# Mutating a minibinder against a gammaproteobacterial thioesterase

Target thioesterase: MYPYIKLIATLFRAKNSPQMNLDEKSVLNCRAGLTDIDVFVELNNARHLTYMEFGRWDFAQRTGLLSLMRKNKWAFAVGGASVRYRRRIAFWKKFTVTTQVICHDGRWFYFLQETHIKDKVCSSALIKAAFTSKQGLVPATEVLAAYGKTTPNFDVPDWVNAWIDAESQRPWP

Starting 69-residue binder: HREVLDEYSFIDEGLKVDKEIVREDGEIITYIIETNENGEKIRAVIDQDGILDVWFQGDTEPFRIRRSQ

Predicted complex (target, then binder):
Amino acid sequence: MYPYIKLIATLFRAKNSPQMNLDEKSVLNCRAGLTDIDVFVELNNARHLTYMEFGRWDFAQRTGLLSLMRKNKWAFAVGGASVRYRRRIAFWKKFTVTTQVICHDGRWFYFLQETHIKDKVCSSALIKAAFTSKQGLVPATEVLAAYGKTTPNFDVPDWVNAWIDAESQRPWP
Amino acid sequence: HREVLDEYSFIDEGLKVDKEIVREDGEIITYIIETNENGEKIRAVIDQDGILDVWFQGDTEPFRIRRSQ
């Protein structure tokens, strides 16, 4: 069961939250509910990614990317993810999702997202994502040009380049 | 499988969900949502393909969200 009301609430709260620059890290406050847990009474691995999705929508709203998507009739698609799970999130625990854009490769944006309980990391993910239109993928460079605000220089970190290279060597999509 | 409710049915995520409308075939869910802070109305429609259309108060066109795959 997809938590649609949580998504709608995330968008509304983000609309009424302080706006932020594209190079900043957003923080979304969350709580693990009954529909999120597995047989071990903890947030299942797929739900970590669901809350990270909410984090990206919060980020997009607060940075003005969502407004740009509405104007241009762009959608948002995930092309891949690398996830590390370090700590469990038990039922009813409050946790946060942090979201930041760390780079782009000219076509794809790369988000670094983490879940935390207090100051302890529970999961982390590199999320490869792009905007799309009816004509297909909208390159990150075109999105940034349309964004129009001062944007930081997104140098690609070596470890992200290594991941991109490893992904390009997969024999099959 | 859900009925139309004529009265305030629940509060979730700090939102007062006034109505949850499910069509007979179960394919369209409509929410009318009032925020607790300033009474702003949000209308949301989710179709059978998981496409979410959201109207914030004053919107003439919805913002359309497709769930991440």

The binder's strands lay against a largely hydrophobic target helix bearing Tyr4, Ile5, Ile8, Leu11 and Phe12, and also reached target Trp57, Leu66 and Arg70. All structures were predicted, and all outcomes were computed from them rather than measured. Each mutant was made from, and compared with, the best binder so far, called the incumbent.

1. Ile33Val shortened a side chain resting on target Ile8. Predicted affinity fell, and the mutant could not be placed reliably. The lost methyl group may have been needed for close packing.

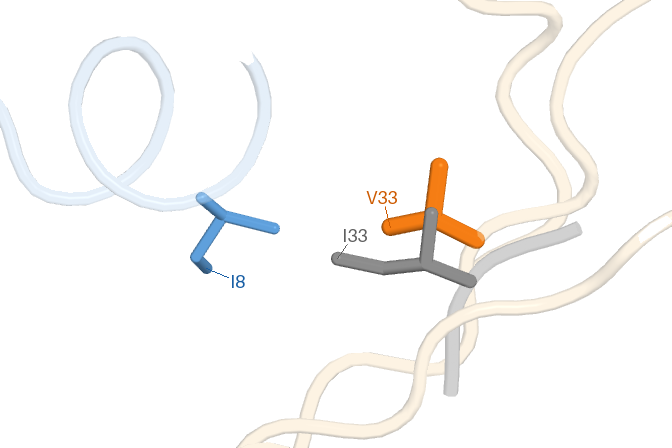
Ile33Val beside target Ile8, with the old side chain gray, the new one orange and target residues blue. Here and below, any dashes link polar atoms that lie close in one sampled model; the discussion ignores those that don't recur across predictions.

2. Ile46Phe put an aromatic ring where isoleucine touched target Tyr4. The mutant was a poorer predicted binder, with no dependable binding geometry. The ring may have been too bulky there.

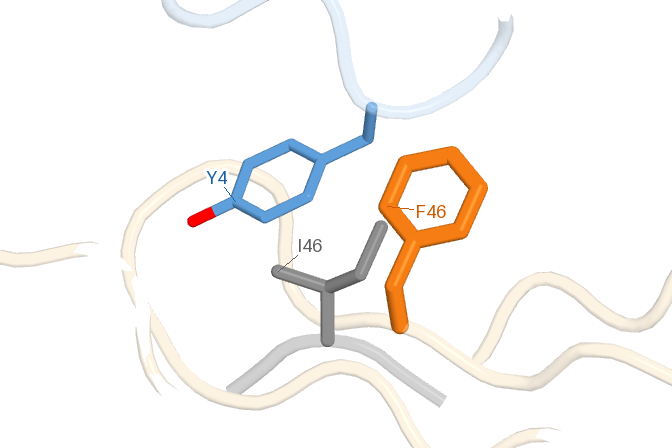
Ile46Phe beside target Tyr4.

3. Glu13Lys/Ile46Leu altered the same Tyr4 contact and replaced a glutamate that touched target Lys6 and Ala9 and formed a salt bridge with Arg13. The modelled interface deteriorated, leaving the pose uncertain. Lysine might repel Arg13, although the leucine could also have contributed.

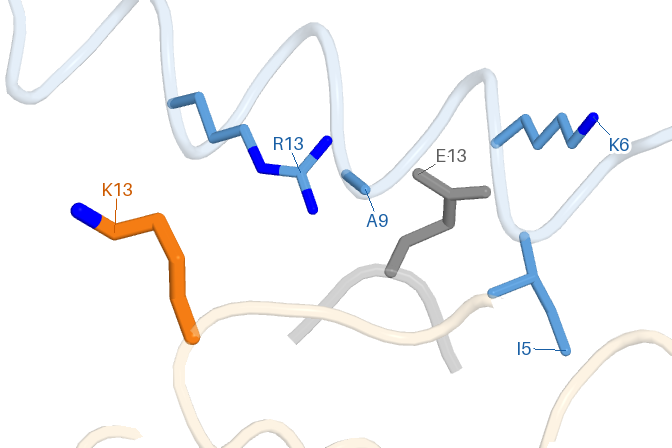
Glu13Lys laid onto the earlier pose, near target Ile5, Lys6, Ala9 and Arg13.

4. Ile33Val/Phe56Lys again trimmed the Ile8 contact and removed a ring lying against target Leu11, Phe12 and Lys15. Predicted affinity dropped, and no convincing complex emerged. Lysine probably suited this greasy, positively charged patch badly, but Ile33Val had already been unfavorable alone.

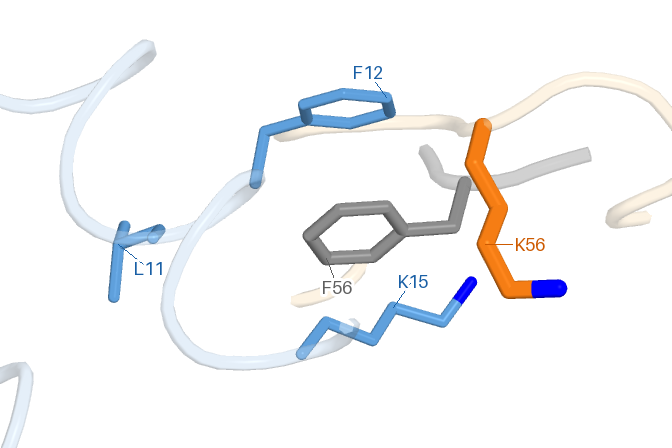
Phe56Lys beside target Leu11, Phe12 and Lys15.

5. Phe56Gln/Arg66Ala exchanged that ring for a neutral amide and removed an arginine that grazed target Trp57. The result was a poorer predicted binder of uncertain placement. Loss of aromatic packing was a plausible cause, though not an isolated one.

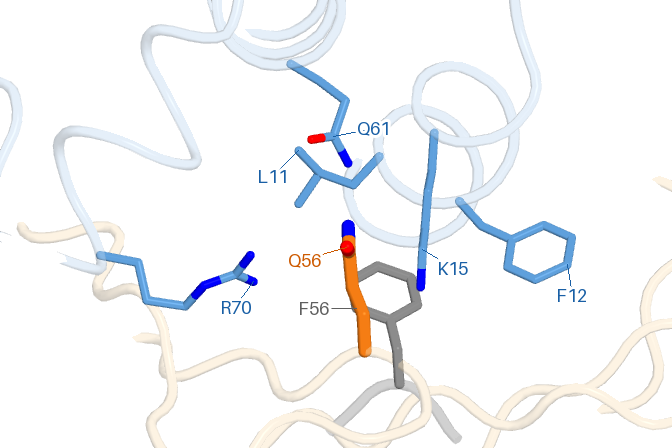
Phe56Gln among target Leu11, Phe12, Lys15, Gln61 and Arg70.

6. Ser9Glu/Phe63Asn changed a serine without a consistent partner and a phenylalanine touching target Leu66 and Arg70. The modelled interface improved, and this mutant became the incumbent. Glu9 reached target Ile5 and Lys6 and hydrogen-bonded to Thr35, while Asn63 stayed against Leu66 and hydrogen-bonded to Arg70. Either new polar contact might have helped.

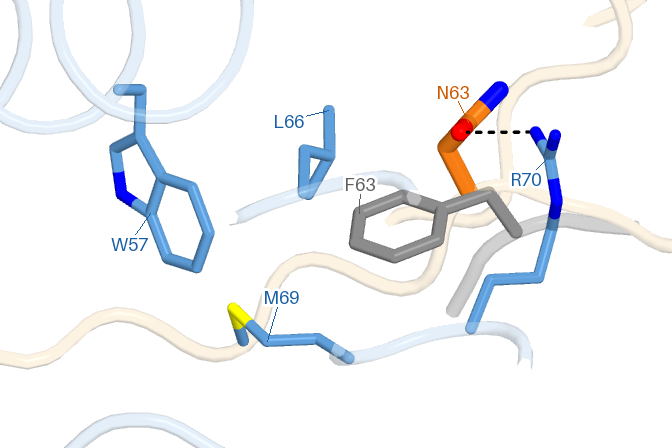
Phe63Asn among target Trp57, Leu66, Met69 and Arg70.

7. Glu9Tyr/Val54Ile replaced the glutamate bonded to target Thr35 and enlarged a valine that brushed target Ile8 and Leu11. Predicted affinity was essentially unchanged, so the incumbent stayed. Tyr9 found no lasting partner, whereas Ile54 met Ile8, so a loss and a gain may have cancelled.

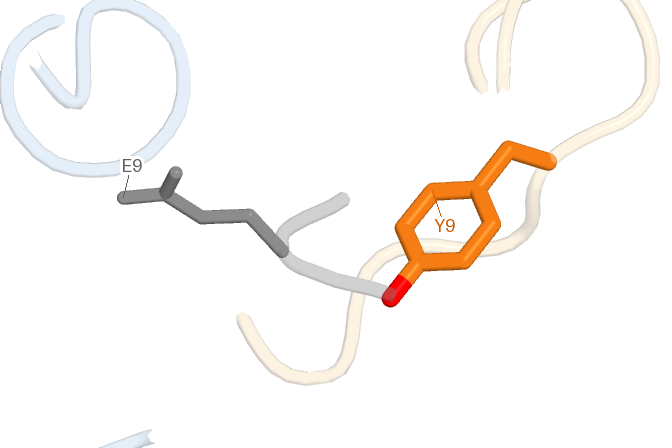
Glu9Tyr, with the old binder laid onto the new pose and no target residue close enough to draw.

8. Leu52Ile/Asp59Pro altered a leucine nestled against target Tyr4, Leu7 and Ile8 and an aspartate paired with target Arg70. Predicted affinity fell sharply, and no trustworthy pose remained. Proline cannot form that salt bridge and constrains a loop, while isoleucine branches closer to the backbone than leucine. Either could have spoiled the fit.

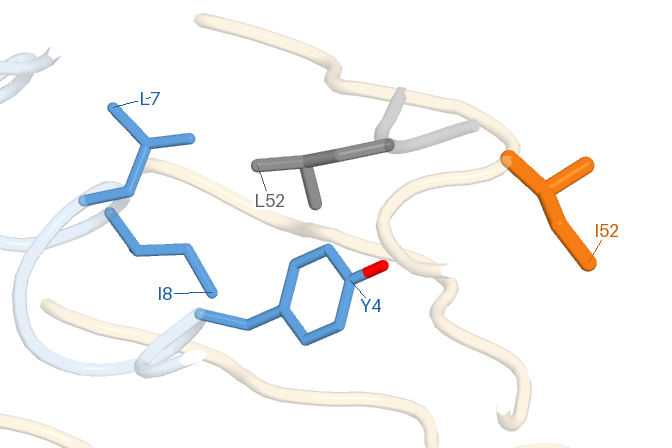
Leu52Ile laid onto the earlier pose, near target Tyr4, Leu7 and Ile8.

9. Ala44Leu enlarged a small strand residue facing target Ile8. This was a far poorer predicted binder, without a well-defined position on the target. Leucine probably overfilled a space suited to a methyl group.

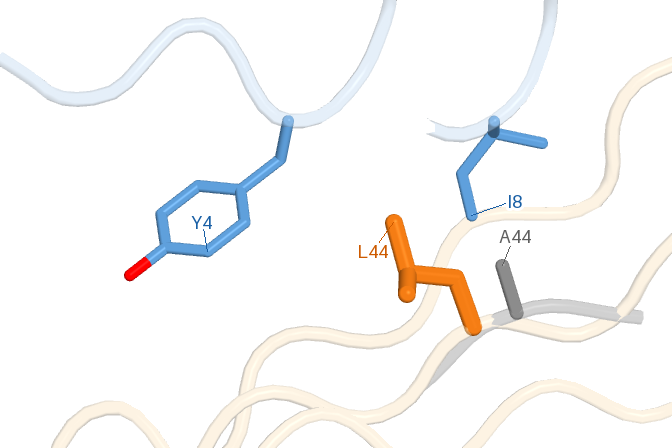
Ala44Leu beside target Tyr4 and Ile8.

10. Glu9Ser/Gln69Asn removed the glutamate contacting target Ile5, Lys6 and Thr35 and shortened the terminal glutamine, which skimmed target Val78. The modelled interface deteriorated. Ser9 had no regular partner, Asn69 made only glancing contacts, and binder Arg2, Asp6 and Tyr8 lost their packing. Loosening at the binder's N-terminal end may have been responsible.

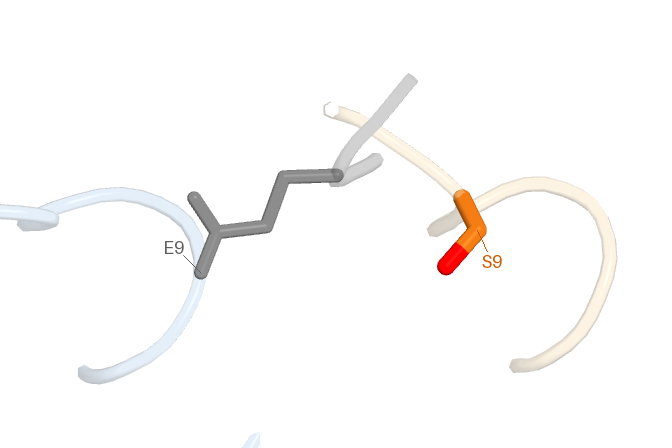
Glu9Ser, with the old binder laid onto the new pose and no target residue within drawing range.

11. Asp12His/Gln69Asn combined the same terminal mutation with replacement of an aspartate salt-bridged to target Lys6. Predicted affinity rose, and both mutations were kept. His12 lay against target Ile5 and Lys6, while Asn69 met target Glu53 and hydrogen-bonded to Arg56 and the Leu49 backbone. Since Asn69 also appeared in the preceding mutant, histidine or the retained Glu9 may have made the difference.

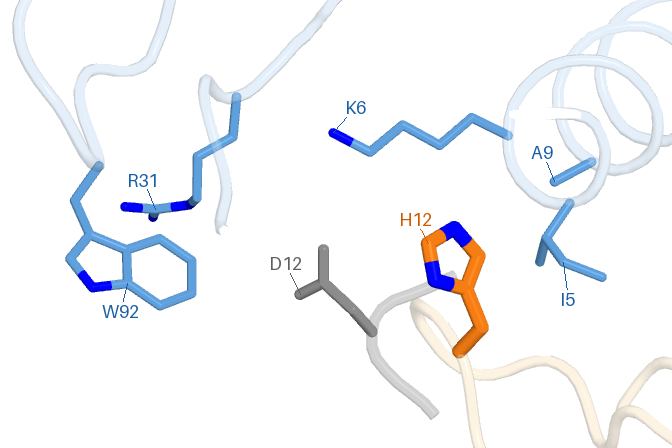
Asp12His with target Ile5, Lys6, Ala9, Arg31 and Trp92.

12. Asn36Lys/Asn69Trp replaced one asparagine touching target Phe12 and another bonded to target Leu49 and Arg56. The mutant was a poorer predicted binder. Its pose shifted, Lys36 disengaged, Trp69 rested on target Val78, and binder His12 lost its contacts. The new packing apparently did not repay these losses and the missing hydrogen bonds.

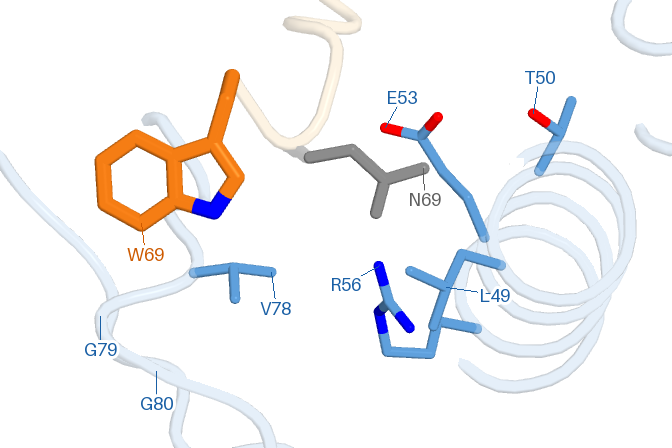
Asn69Trp among target residues including Leu49, Glu53, Arg56 and Val78.

13. Glu40Tyr/Asn69Arg changed another neighbor of target Phe12 and the same hydrogen-bonding terminus. The modelled interface deteriorated greatly, and no reliable arrangement was found. Tyrosine might have crowded Phe12, or arginine might have repelled target Arg56.

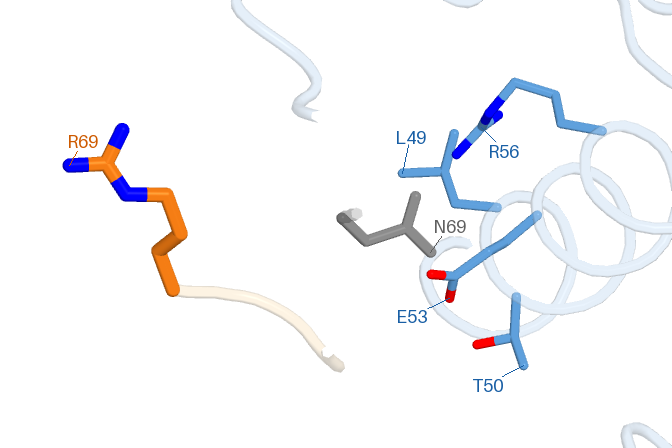
Asn69Arg laid onto the earlier pose, near target Leu49, Thr50, Glu53 and Arg56.

14. Glu34Met replaced a glutamate that touched target Ile8, Ala9 and Phe12 and hydrogen-bonded to the Ala9 backbone. A better predicted binder resulted and became the incumbent. Met34 kept all three packing partners and added target Ile5. A flexible, nonpolar chain probably suited this face because it avoided the cost of burying a charge.

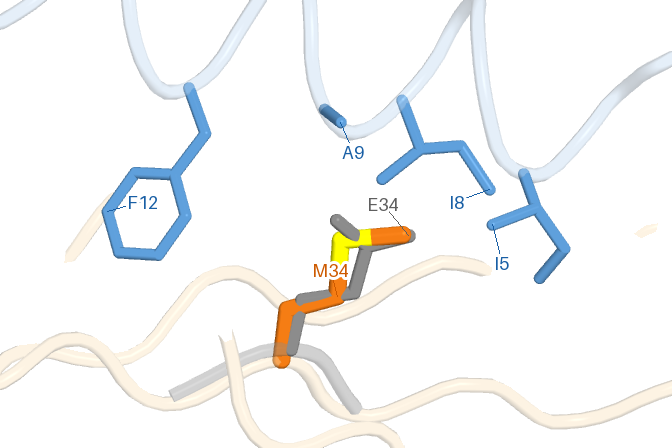
Glu34Met against target Ile5, Ile8, Ala9 and Phe12.

15. Leu52Ile/Phe56Arg changed the leucine on target Tyr4, Leu7 and Ile8 and the ring now touching target Leu11, Lys15, Gln61 and Leu66. Predicted affinity fell. Ile52 only grazed Tyr4 and Leu7, while Arg56 hydrogen-bonded to Gln61 but lost Leu11 and approached target Arg70. Thinner packing and charge repulsion were both plausible causes.

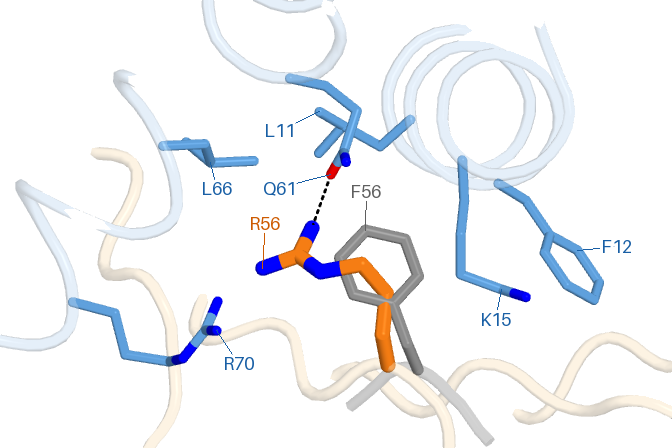
Phe56Arg among target Leu11, Phe12, Lys15, Gln61, Leu66 and Arg70.

16. Asn63Phe restored the original ring where asparagine touched target Leu66 and Arg70. The modelled interface deteriorated. Phe63 added target Trp57 and Met69 as partners, but binder Phe56 lost target Gln61 and binder Ile65 lost target Leu11. The ring may have gained its contacts at its neighbors' expense, and this lone reversal supported a role for Asn63 in mutant 6.

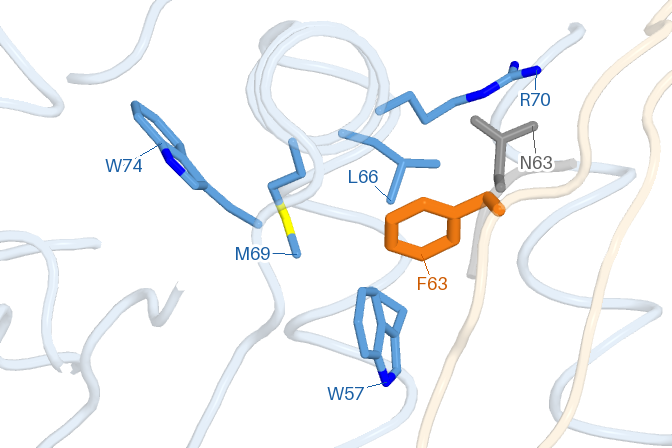
Asn63Phe among target Trp57, Leu66, Met69, Arg70 and Trp74.

17. Met34Tyr/Asp59Gly replaced the methionine spanning target Ile5, Ile8, Ala9 and Phe12 and the aspartate paired with target Arg70. Predicted affinity fell steeply. Tyr34 retained only Ile8, Gly59 made no stable contact, and binder Glu13 lost its salt bridge to target Arg13. An ill-fitting ring and the missing charge pairs may both have mattered.

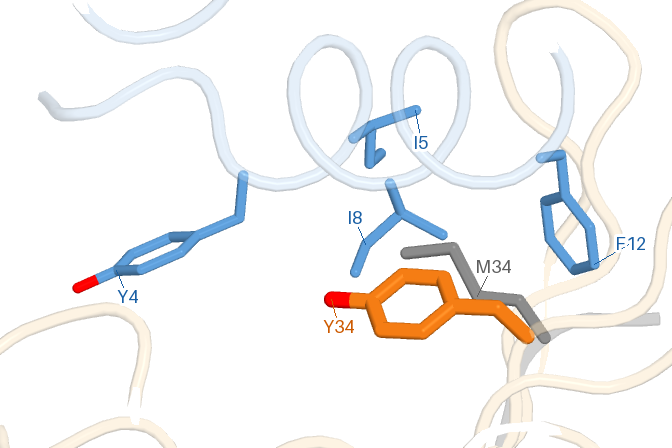
Met34Tyr near target Tyr4, Ile5, Ile8 and Phe12, with the old binder laid onto the new pose.

The best design was mutant 14, a far better predicted binder than the start. It carried Ser9Glu/Asp12His/Glu34Met/Phe63Asn/Gln69Asn.

Final sequence: HREVLDEYEFIHEGLKVDKEIVREDGEIITYIIMTNENGEKIRAVIDQDGILDVWFQGDTEPNRIRRSN

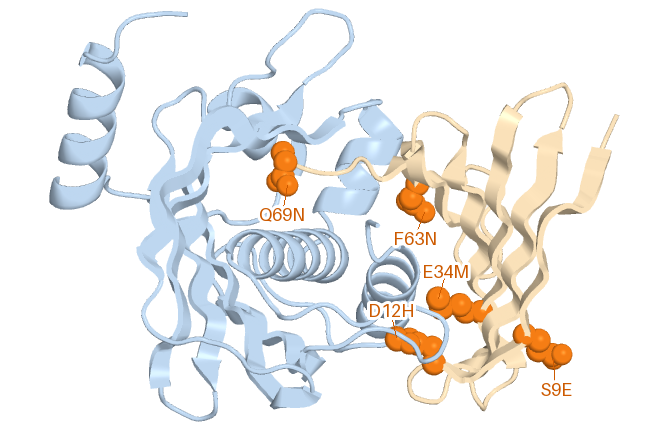
The final complex, with the target pale blue, the binder pale orange and side chains that differ from the start as orange spheres.

The predictions favored a closely fitted nonpolar surface over target Tyr4, Ile5, Ile8, Leu11 and Phe12. On the binder, this meant flexible methionine at 34, small alanine at 44 and isoleucine at 46, while paired mutations suggested keeping leucine at 52 and an aromatic ring at 56. Around that core they favored polar residues, with asparagine preferred to phenylalanine at 63 and acidic side chains at 13 and 59 facing target Arg13 and Arg70. Neither acid was tested alone, nor were binder Glu9, His12 and Asn69. The predictions disfavored extra bulk at 44 or 46, shortening Ile33 and, less certainly, positive charges at 13, 56 or 69, near the target's own basic residues.